# Designing a minibinder for a bacterial cupin-domain regulator

The target is a putative bacterial transcriptional regulator with a cupin domain.

Target sequence: MSEQIRLIASRIKELREISEITVEALAAELKISEEAYRSYESGETDIPVSFLYQIANKFNVELSAIITGDAPKLHTYQLVRDGKGVSVERREHYKYHSLAYNFVGKKAEPFIVTVEPEASDSPVHFNSHKGQEFNYIIEGTLKIIINGRELVMNEGDSVYFDSSASHGMKAMNGKKARFLAIIL

Starting binder sequence: MSAYLFRLLQEGESVVLPFRKYIDGELKNMLLKLEPFEDEDGNRRVKATVYIQDDDGDWVPVEEFELLL

Here is the predicted structure of the unmutated complex.
Amino acid sequence: MSEQIRLIASRIKELREISEITVEALAAELKISEEAYRSYESGETDIPVSFLYQIANKFNVELSAIITGDAPKLHTYQLVRDGKGVSVERREHYKYHSLAYNFVGKKAEPFIVTVEPEASDSPVHFNSHKGQEFNYIIEGTLKIIINGRELVMNEGDSVYFDSSASHGMKAMNGKKARFLAIIL
Amino acid sequence: MSAYLFRLLQEGESVVLPFRKYIDGELKNMLLKLEPFEDEDGNRRVKATVYIQDDDGDWVPVEEFELLL
């Protein structure tokens, strides 16, 4: 059996034990037999990705963290140095860097967002999504348009809004804008 | 992994899950590629390949193993 399978099984066992749940209770919740569960936790048998997916959801961890291992396996904190956020592609026209990409069980998504300047007459790209968003301007001047209302935000300004409202952004004054976004 | 990506995987589509991991004190860009296939006995399996991005921006495989689907 591969070392990777043994490591995966070990991470699963640790998650269960830290959470103080018995094999019996967890197997019942996952709707599998206790025998099947014990085999997956043993490190001596192949493990289904469907099982790992259920474990990831149950314990609110990323599937990749279970499969590849992050150290530590369960984070109490994640320090991210300036400029070292994980680049993610959420919107075609804005650069997003996650400040908590690897944090287990986060209840909010913190990003640094960079909006590059565009021509003054270029179209604004709108989106909406379930949830809420808080933005705090770190650098530059940002125009945010929420349900057609234009709000001009300078460094140190913040806005909190229902993100199901149509919203779009544009950097002002020919300079990039950077802001902290907390998405809930 | 989103429910959408998990469904694609179950339907036989390969998926790629980007992540980051500290290696030697430096946060590295990583990919986990999951490629479903059927073995000689008809069991549905998944080839898992882990990639790290090198200094030139190229993706280099560093681990490979199998899971069941």

All structures and binding outcomes here are computational predictions, and none has been measured.

## P18F/F65N

How does the starting binder respond to P18F/F65N? The calculation strongly disfavors it and finds no reliable pose. Binder Pro18, on strand 1, only grazes target Tyr101, whereas Phe65, on strand 4, rests against target Gln4, Ile8 and Ile67. Losing that aromatic packing is the likelier cause.

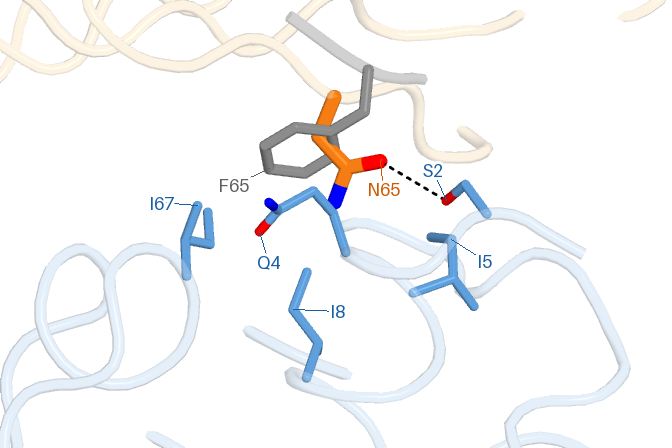
F65N is shown near target Gln4, Ile8 and Ile67, with the old side chain gray, the new one orange and target residues blue. Dashes in these pictures mark polar contacts in a single prediction; the text goes by what most predictions agree on, which may be fewer bonds.

## L32E/V46Q

What happens with L32E/V46Q, on strands 2 and 3? The modelled interface deteriorates sharply, leaving the binder's placement uncertain. Originally, binder Leu32 covers target Ser64, Ile67 and Thr68, and Val46 meets target Val49. Charged or polar replacements probably suit these largely nonpolar contacts poorly.

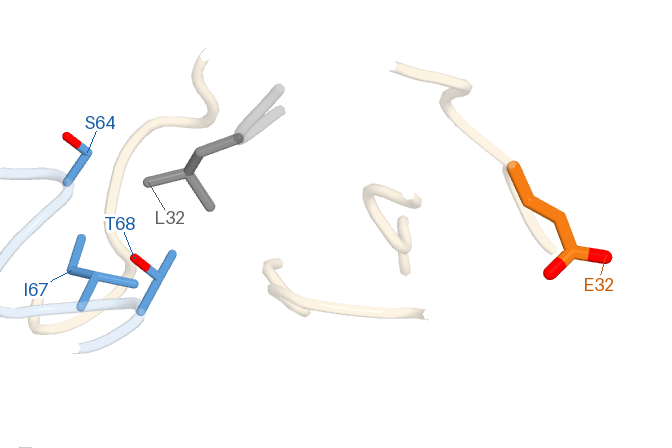
L32E is overlaid on the earlier pose beside target Ser64, Ile67 and Thr68.

## K21V/L68E

How does K21V/L68E fare? It is heavily disfavored by the calculation, with no dependable pose. Valine cannot reproduce the hydrogen bond from binder Lys21, on strand 1, to the backbone of target Thr68. On strand 4, Leu68 lies against target Asp46, Ile47 and Pro48, where glutamate may introduce charge repulsion.

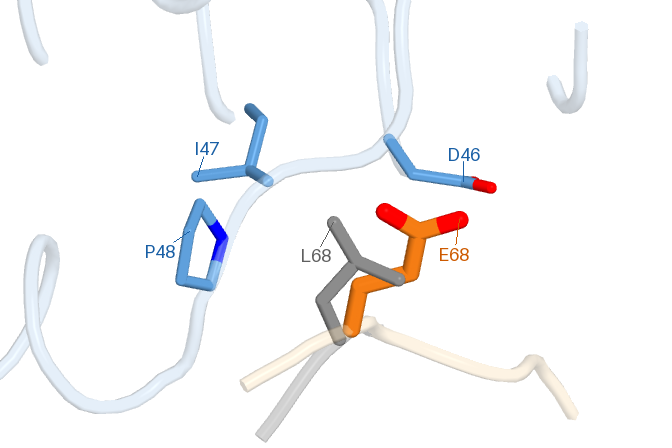
L68E is placed on the earlier pose near target Asp46, Ile47 and Pro48.

## L5Q/Y22Q

What does L5Q/Y22Q do, in helix 1 and strand 1? The modelled interface improves, making this the best design so far. Neither position holds a steady target contact before or after, so the contacts do not explain the gain. Both glutamines carry forward.

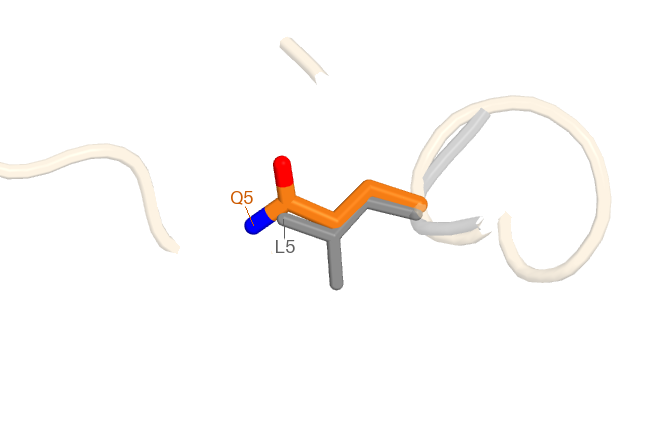
L5Q is shown with no target residue close enough to draw.

## L9A/K21S

How does adding L9A/K21S turn out? The calculation strongly disfavors the pair and cannot place the binder confidently. In the best design so far, Leu9 on helix 1 touches target Val49, and Lys21 forms a salt bridge with target Asp70. Alanine shortens the hydrophobic side chain and serine removes the charge; either could matter.

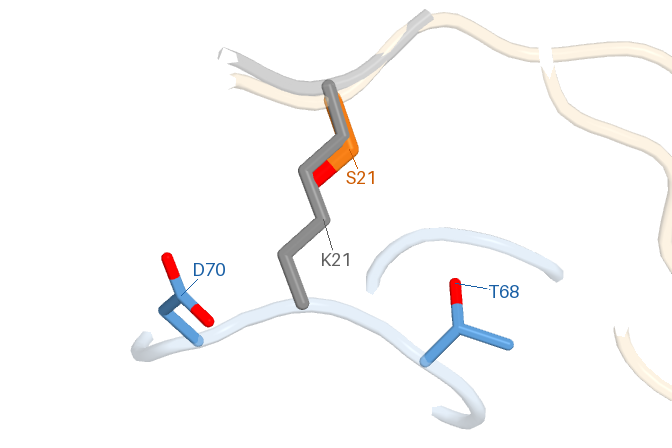
K21S is overlaid on the earlier pose beside target Thr68 and Asp70.

## F6N/F65N

What follows from F6N/F65N? The modelled interface deteriorates greatly. On helix 1, binder Asn6 keeps phenylalanine's contacts with target Ser50 and Tyr53 but loses Val49. Binder Asn65 retains target Gln4 but loses Ile8 and Ile67. New packing between binder Leu17 and target Leu63 apparently cannot offset these hydrophobic losses.

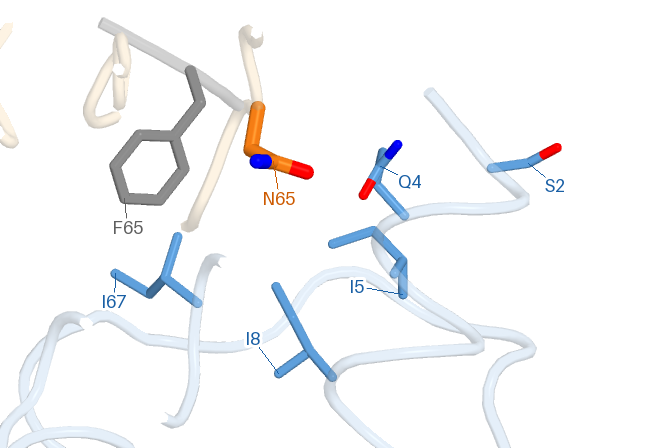
F65N appears with target Gln4, Ile5, Ile8 and Ile67.

## F6Y/K21R

Where does F6Y/K21R lead? This design is favored by the calculation, and both mutations are kept. Binder Tyr6 stays against target Ser50 and Tyr53 while giving up Val49. Arg21 trades lysine's salt bridge with target Asp70 for a hydrogen bond to the backbone of target Thr68, and binder Leu67 gains contact with target Ile67. Neither mutation can be credited alone.

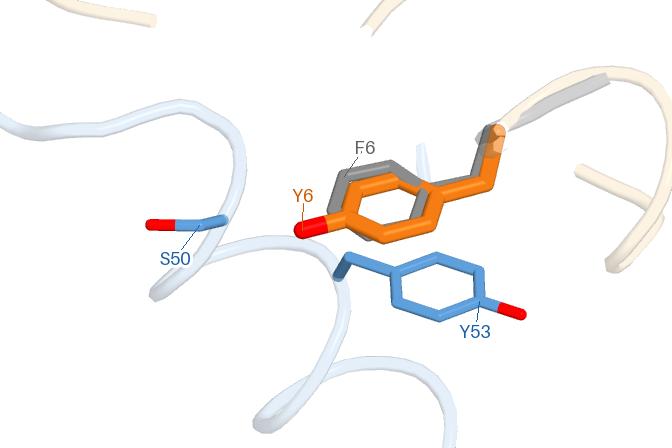
F6Y is shown by target Ser50 and Tyr53, with the old binder laid onto the new pose.

## F19S/L32R

What is the effect of F19S/L32R? A large deterioration of the modelled interface follows, and no trustworthy pose emerges. Binder Phe19, on strand 1, and Leu32 both cover target Ser64 and Thr68, with the leucine also reaching Ile67. A small polar residue and a long charged one probably break up this shared patch.

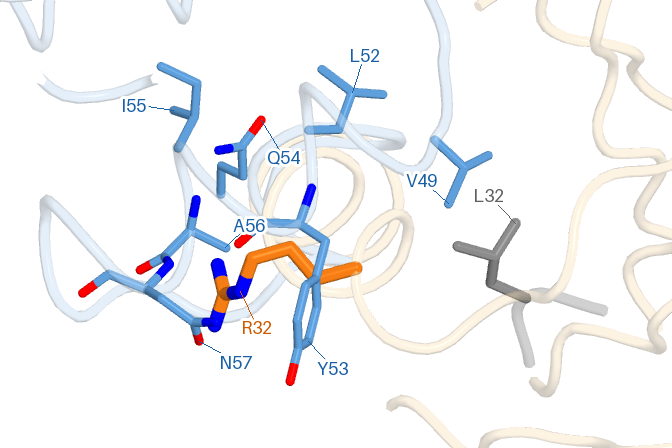
L32R is overlaid on the earlier pose, with target Val49, Leu52 and Tyr53 among the residues drawn.

## D24R/E63L

How does D24R/E63L compare with the best design so far? The calculation rates them about equally, and the mutations are not kept. Binder loop position 24 has no steady target contact either way. On strand 4, Leu63 packs against target Gln4, which glutamate only brushes. Binder Arg21 gains a hydrogen bond to target Thr68, but binder Leu32 and Leu67 lose some packing, perhaps cancelling the gains.

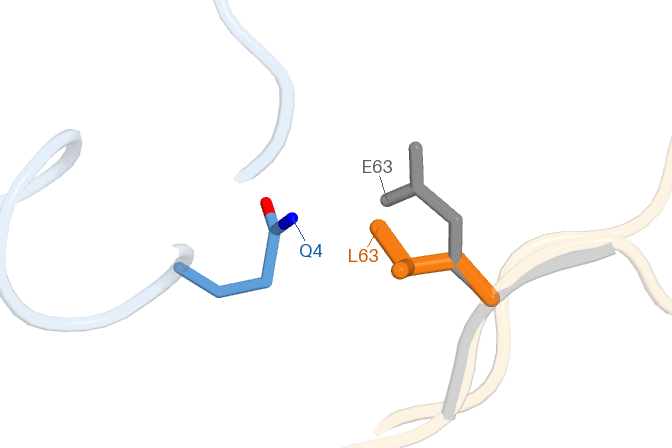
E63L is shown beside target Gln4.

## F19Y/R21K

What comes of F19Y/R21K? The modelled interface deteriorates. Binder Tyr19 keeps target Thr68 and hydrogen-bonds to Asp70 but leaves Ser64. Binder Lys21 swaps arginine's bond to the target backbone for a salt bridge with Asp70, while binder Leu67 loses target Ile67. The added polar contacts seem not to repay these losses.

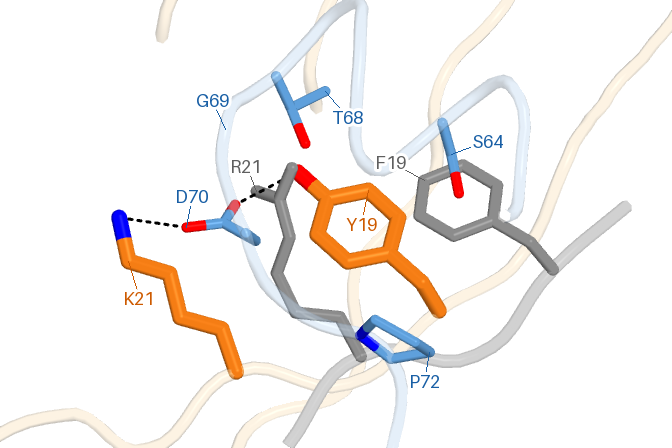
F19Y and R21K appear near target Ser64, Thr68 and Asp70.

## L17V/L68E

How does the calculation treat L17V/L68E? It strongly disfavors the design. Binder position 17, on strand 1, only skims the target with either residue. Glu68 brings a negative charge close to target Asp46 and loses leucine's packing and backbone hydrogen bond with target Ile47. Binder Leu67 also loses target Leu52, suggesting that repulsion disturbs the strand's fit.

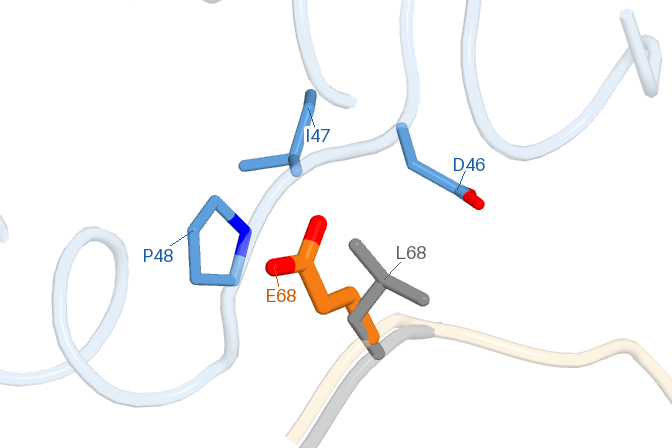
L68E is shown with target Asp46, Ile47 and Pro48.

## L34F/E63D

What does L34F/E63D change? The modelled interface is about as good as before, so neither mutation carries forward. Faint contacts become firmer: binder Phe34, on strand 2, packs against target Leu63, and binder Asp63 hydrogen-bonds to target Gln4. Meanwhile, binder Arg21 switches backbone partners, and binder Leu32 and Leu67 lose target Thr68 and Ile67, respectively, possibly evening the balance.

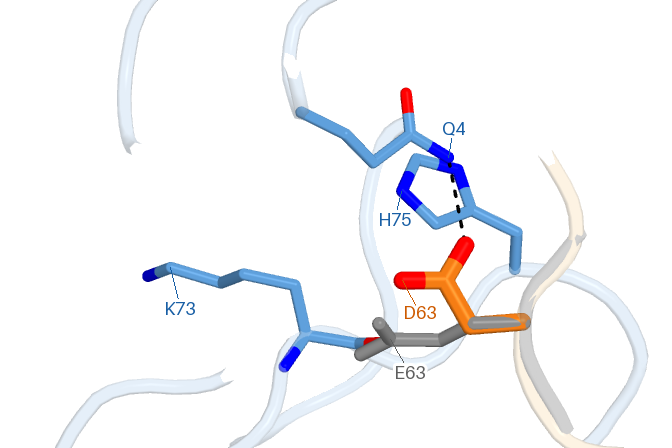
E63D is shown with target Gln4, Lys73 and His75, with the old binder laid onto the new pose.

## Q22V/F65N

How does Q22V/F65N perform? It is disfavored by the calculation. Binder Gln22 touches target Val86 in the best design so far, and valine loses that contact. Asn65 again keeps target Gln4 while losing Ile8 and Ile67. Every design containing F65N fares poorly, which implicates the lost ring, although the mutation is never tested alone.

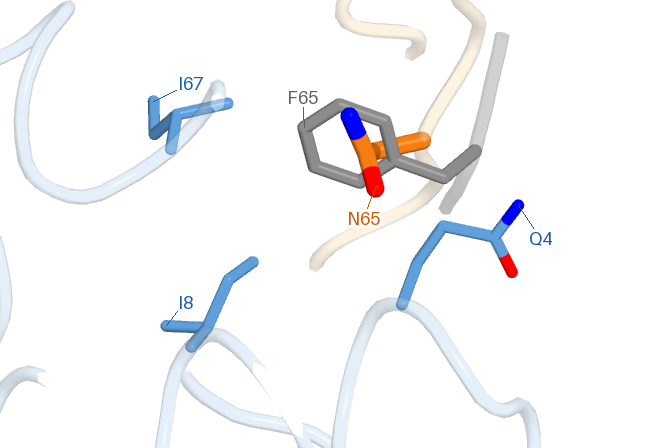
F65N is drawn beside target Gln4, Ile8 and Ile67.

## R20F/R21K

What happens when strand 1 receives R20F/R21K? The modelled interface deteriorates. Binder position 20 makes only glancing contact before and after. Lys21 again replaces the bond to target Thr68's backbone with a salt bridge to Asp70, and binder Glu63 gains contact with target Gln4. Arginine may be preferable at position 21, though both reversions come with another mutation.

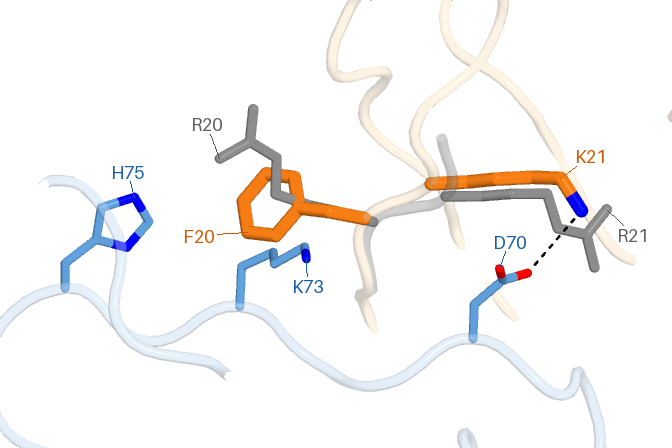
R20F and R21K appear with target Asp70, Lys73 and His75, with the old binder laid onto the new pose.

## S2N/M30A

What is the result of S2N/M30A? The calculation favors it, and it becomes the best design so far. Binder loop position 2 still only brushes target Tyr53, and position 30, on strand 2, has no steady target contact with either residue. Binder Arg21 even loses its bond to the backbone of target Thr68. The contacts leave this improvement unexplained.

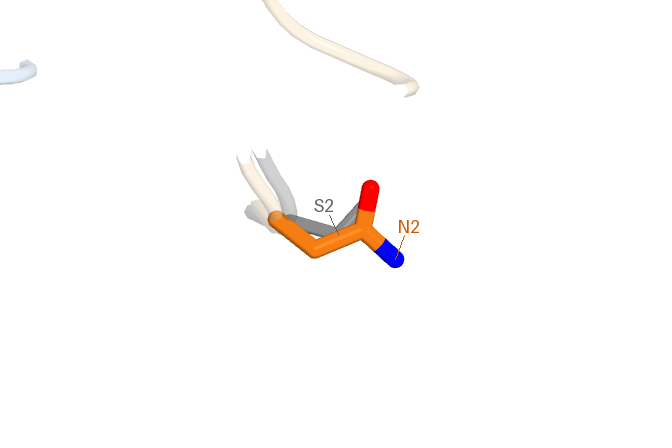
S2N is shown with no target residue within drawing range.

## Y6Q/L32S

How does the binder respond to Y6Q/L32S? Its modelled interface deteriorates severely. Binder Gln6 keeps target Tyr53 but loses Ser50. Ser32 offers a hydrogen bond to target Ser64 in place of leucine's packing across Ser64, Ile67 and Thr68. Binder Phe19 and Arg21 also lose their contacts with target Asp70. Gains elsewhere apparently cannot compensate.

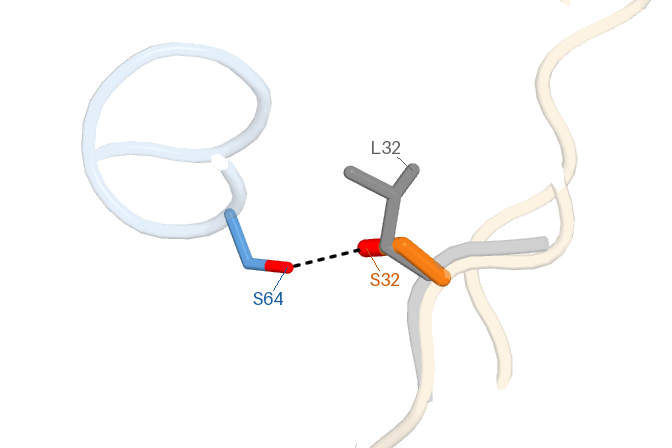
L32S is shown beside target Ser64, with the old binder laid onto the new pose.

## A3F/L68F

What does A3F/L68F bring? The design is disfavored by the calculation. Binder position 3, on helix 1, merely grazes target Tyr53 either way. Phe68 preserves the backbone hydrogen bonds to target Ile47 and Val49 but loses leucine's packing against Ile47, so a flat ring may fit less well here.

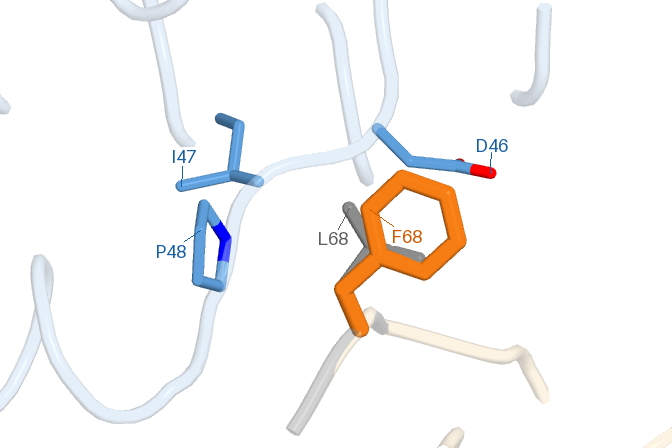
L68F appears beside target Asp46, Ile47 and Pro48.

## The overall best design

The best design combines S2N/L5Q/F6Y/K21R/Y22Q/M30A. The calculation favors it strongly over the start and predicts its interface with confidence.

Final binder sequence: MNAYQYRLLQEGESVVLPFRRQIDGELKNALLKLEPFEDEDGNRRVKATVYIQDDDGDWVPVEEFELLL

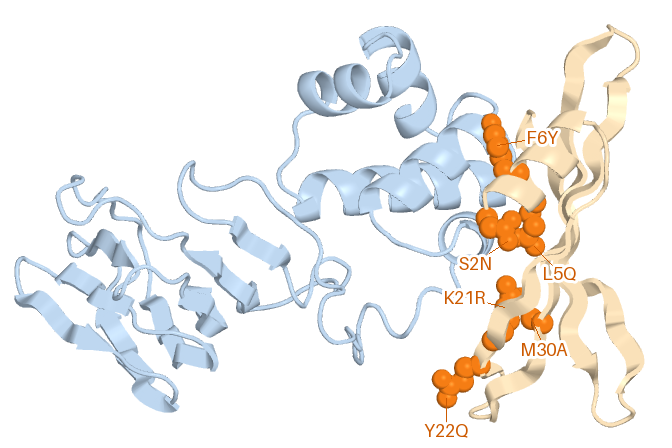
The final complex shows the target in pale blue and the binder in pale orange, with side chains that differ from the start as orange spheres.

## What this target wants from a binder

The predictions favor broad hydrophobic packing. Binder Phe19 and Leu32 cover the target helix around Ser64 and Thr68, while binder Leu32, Phe65 and Leu67 converge on target Ile67. Binder Leu9, Val46 and Leu67 surround target Val49. At the binder's end, Leu68 and Leu69 make backbone hydrogen bonds to target Ile47, Val49 and Ser50, and leucine appears to suit position 68 better than phenylalanine or glutamate.

Around this core, the favored design has an aromatic Tyr6 against target Ser50 and Tyr53, positive Arg21 and Arg45 paired with target Asp70 and Asp46, respectively, and a polar Gln22 hydrogen-bonded to target Lys73.

Because the mutations come in pairs, preferences at single positions remain inferences. The predictions argue against small polar or charged replacements at binder positions 19, 32 and 65, removing the ring at 6, short uncharged residues at 21, and negative charge beside target Asp46. They give no support to trading established packing for an extra hydrogen bond.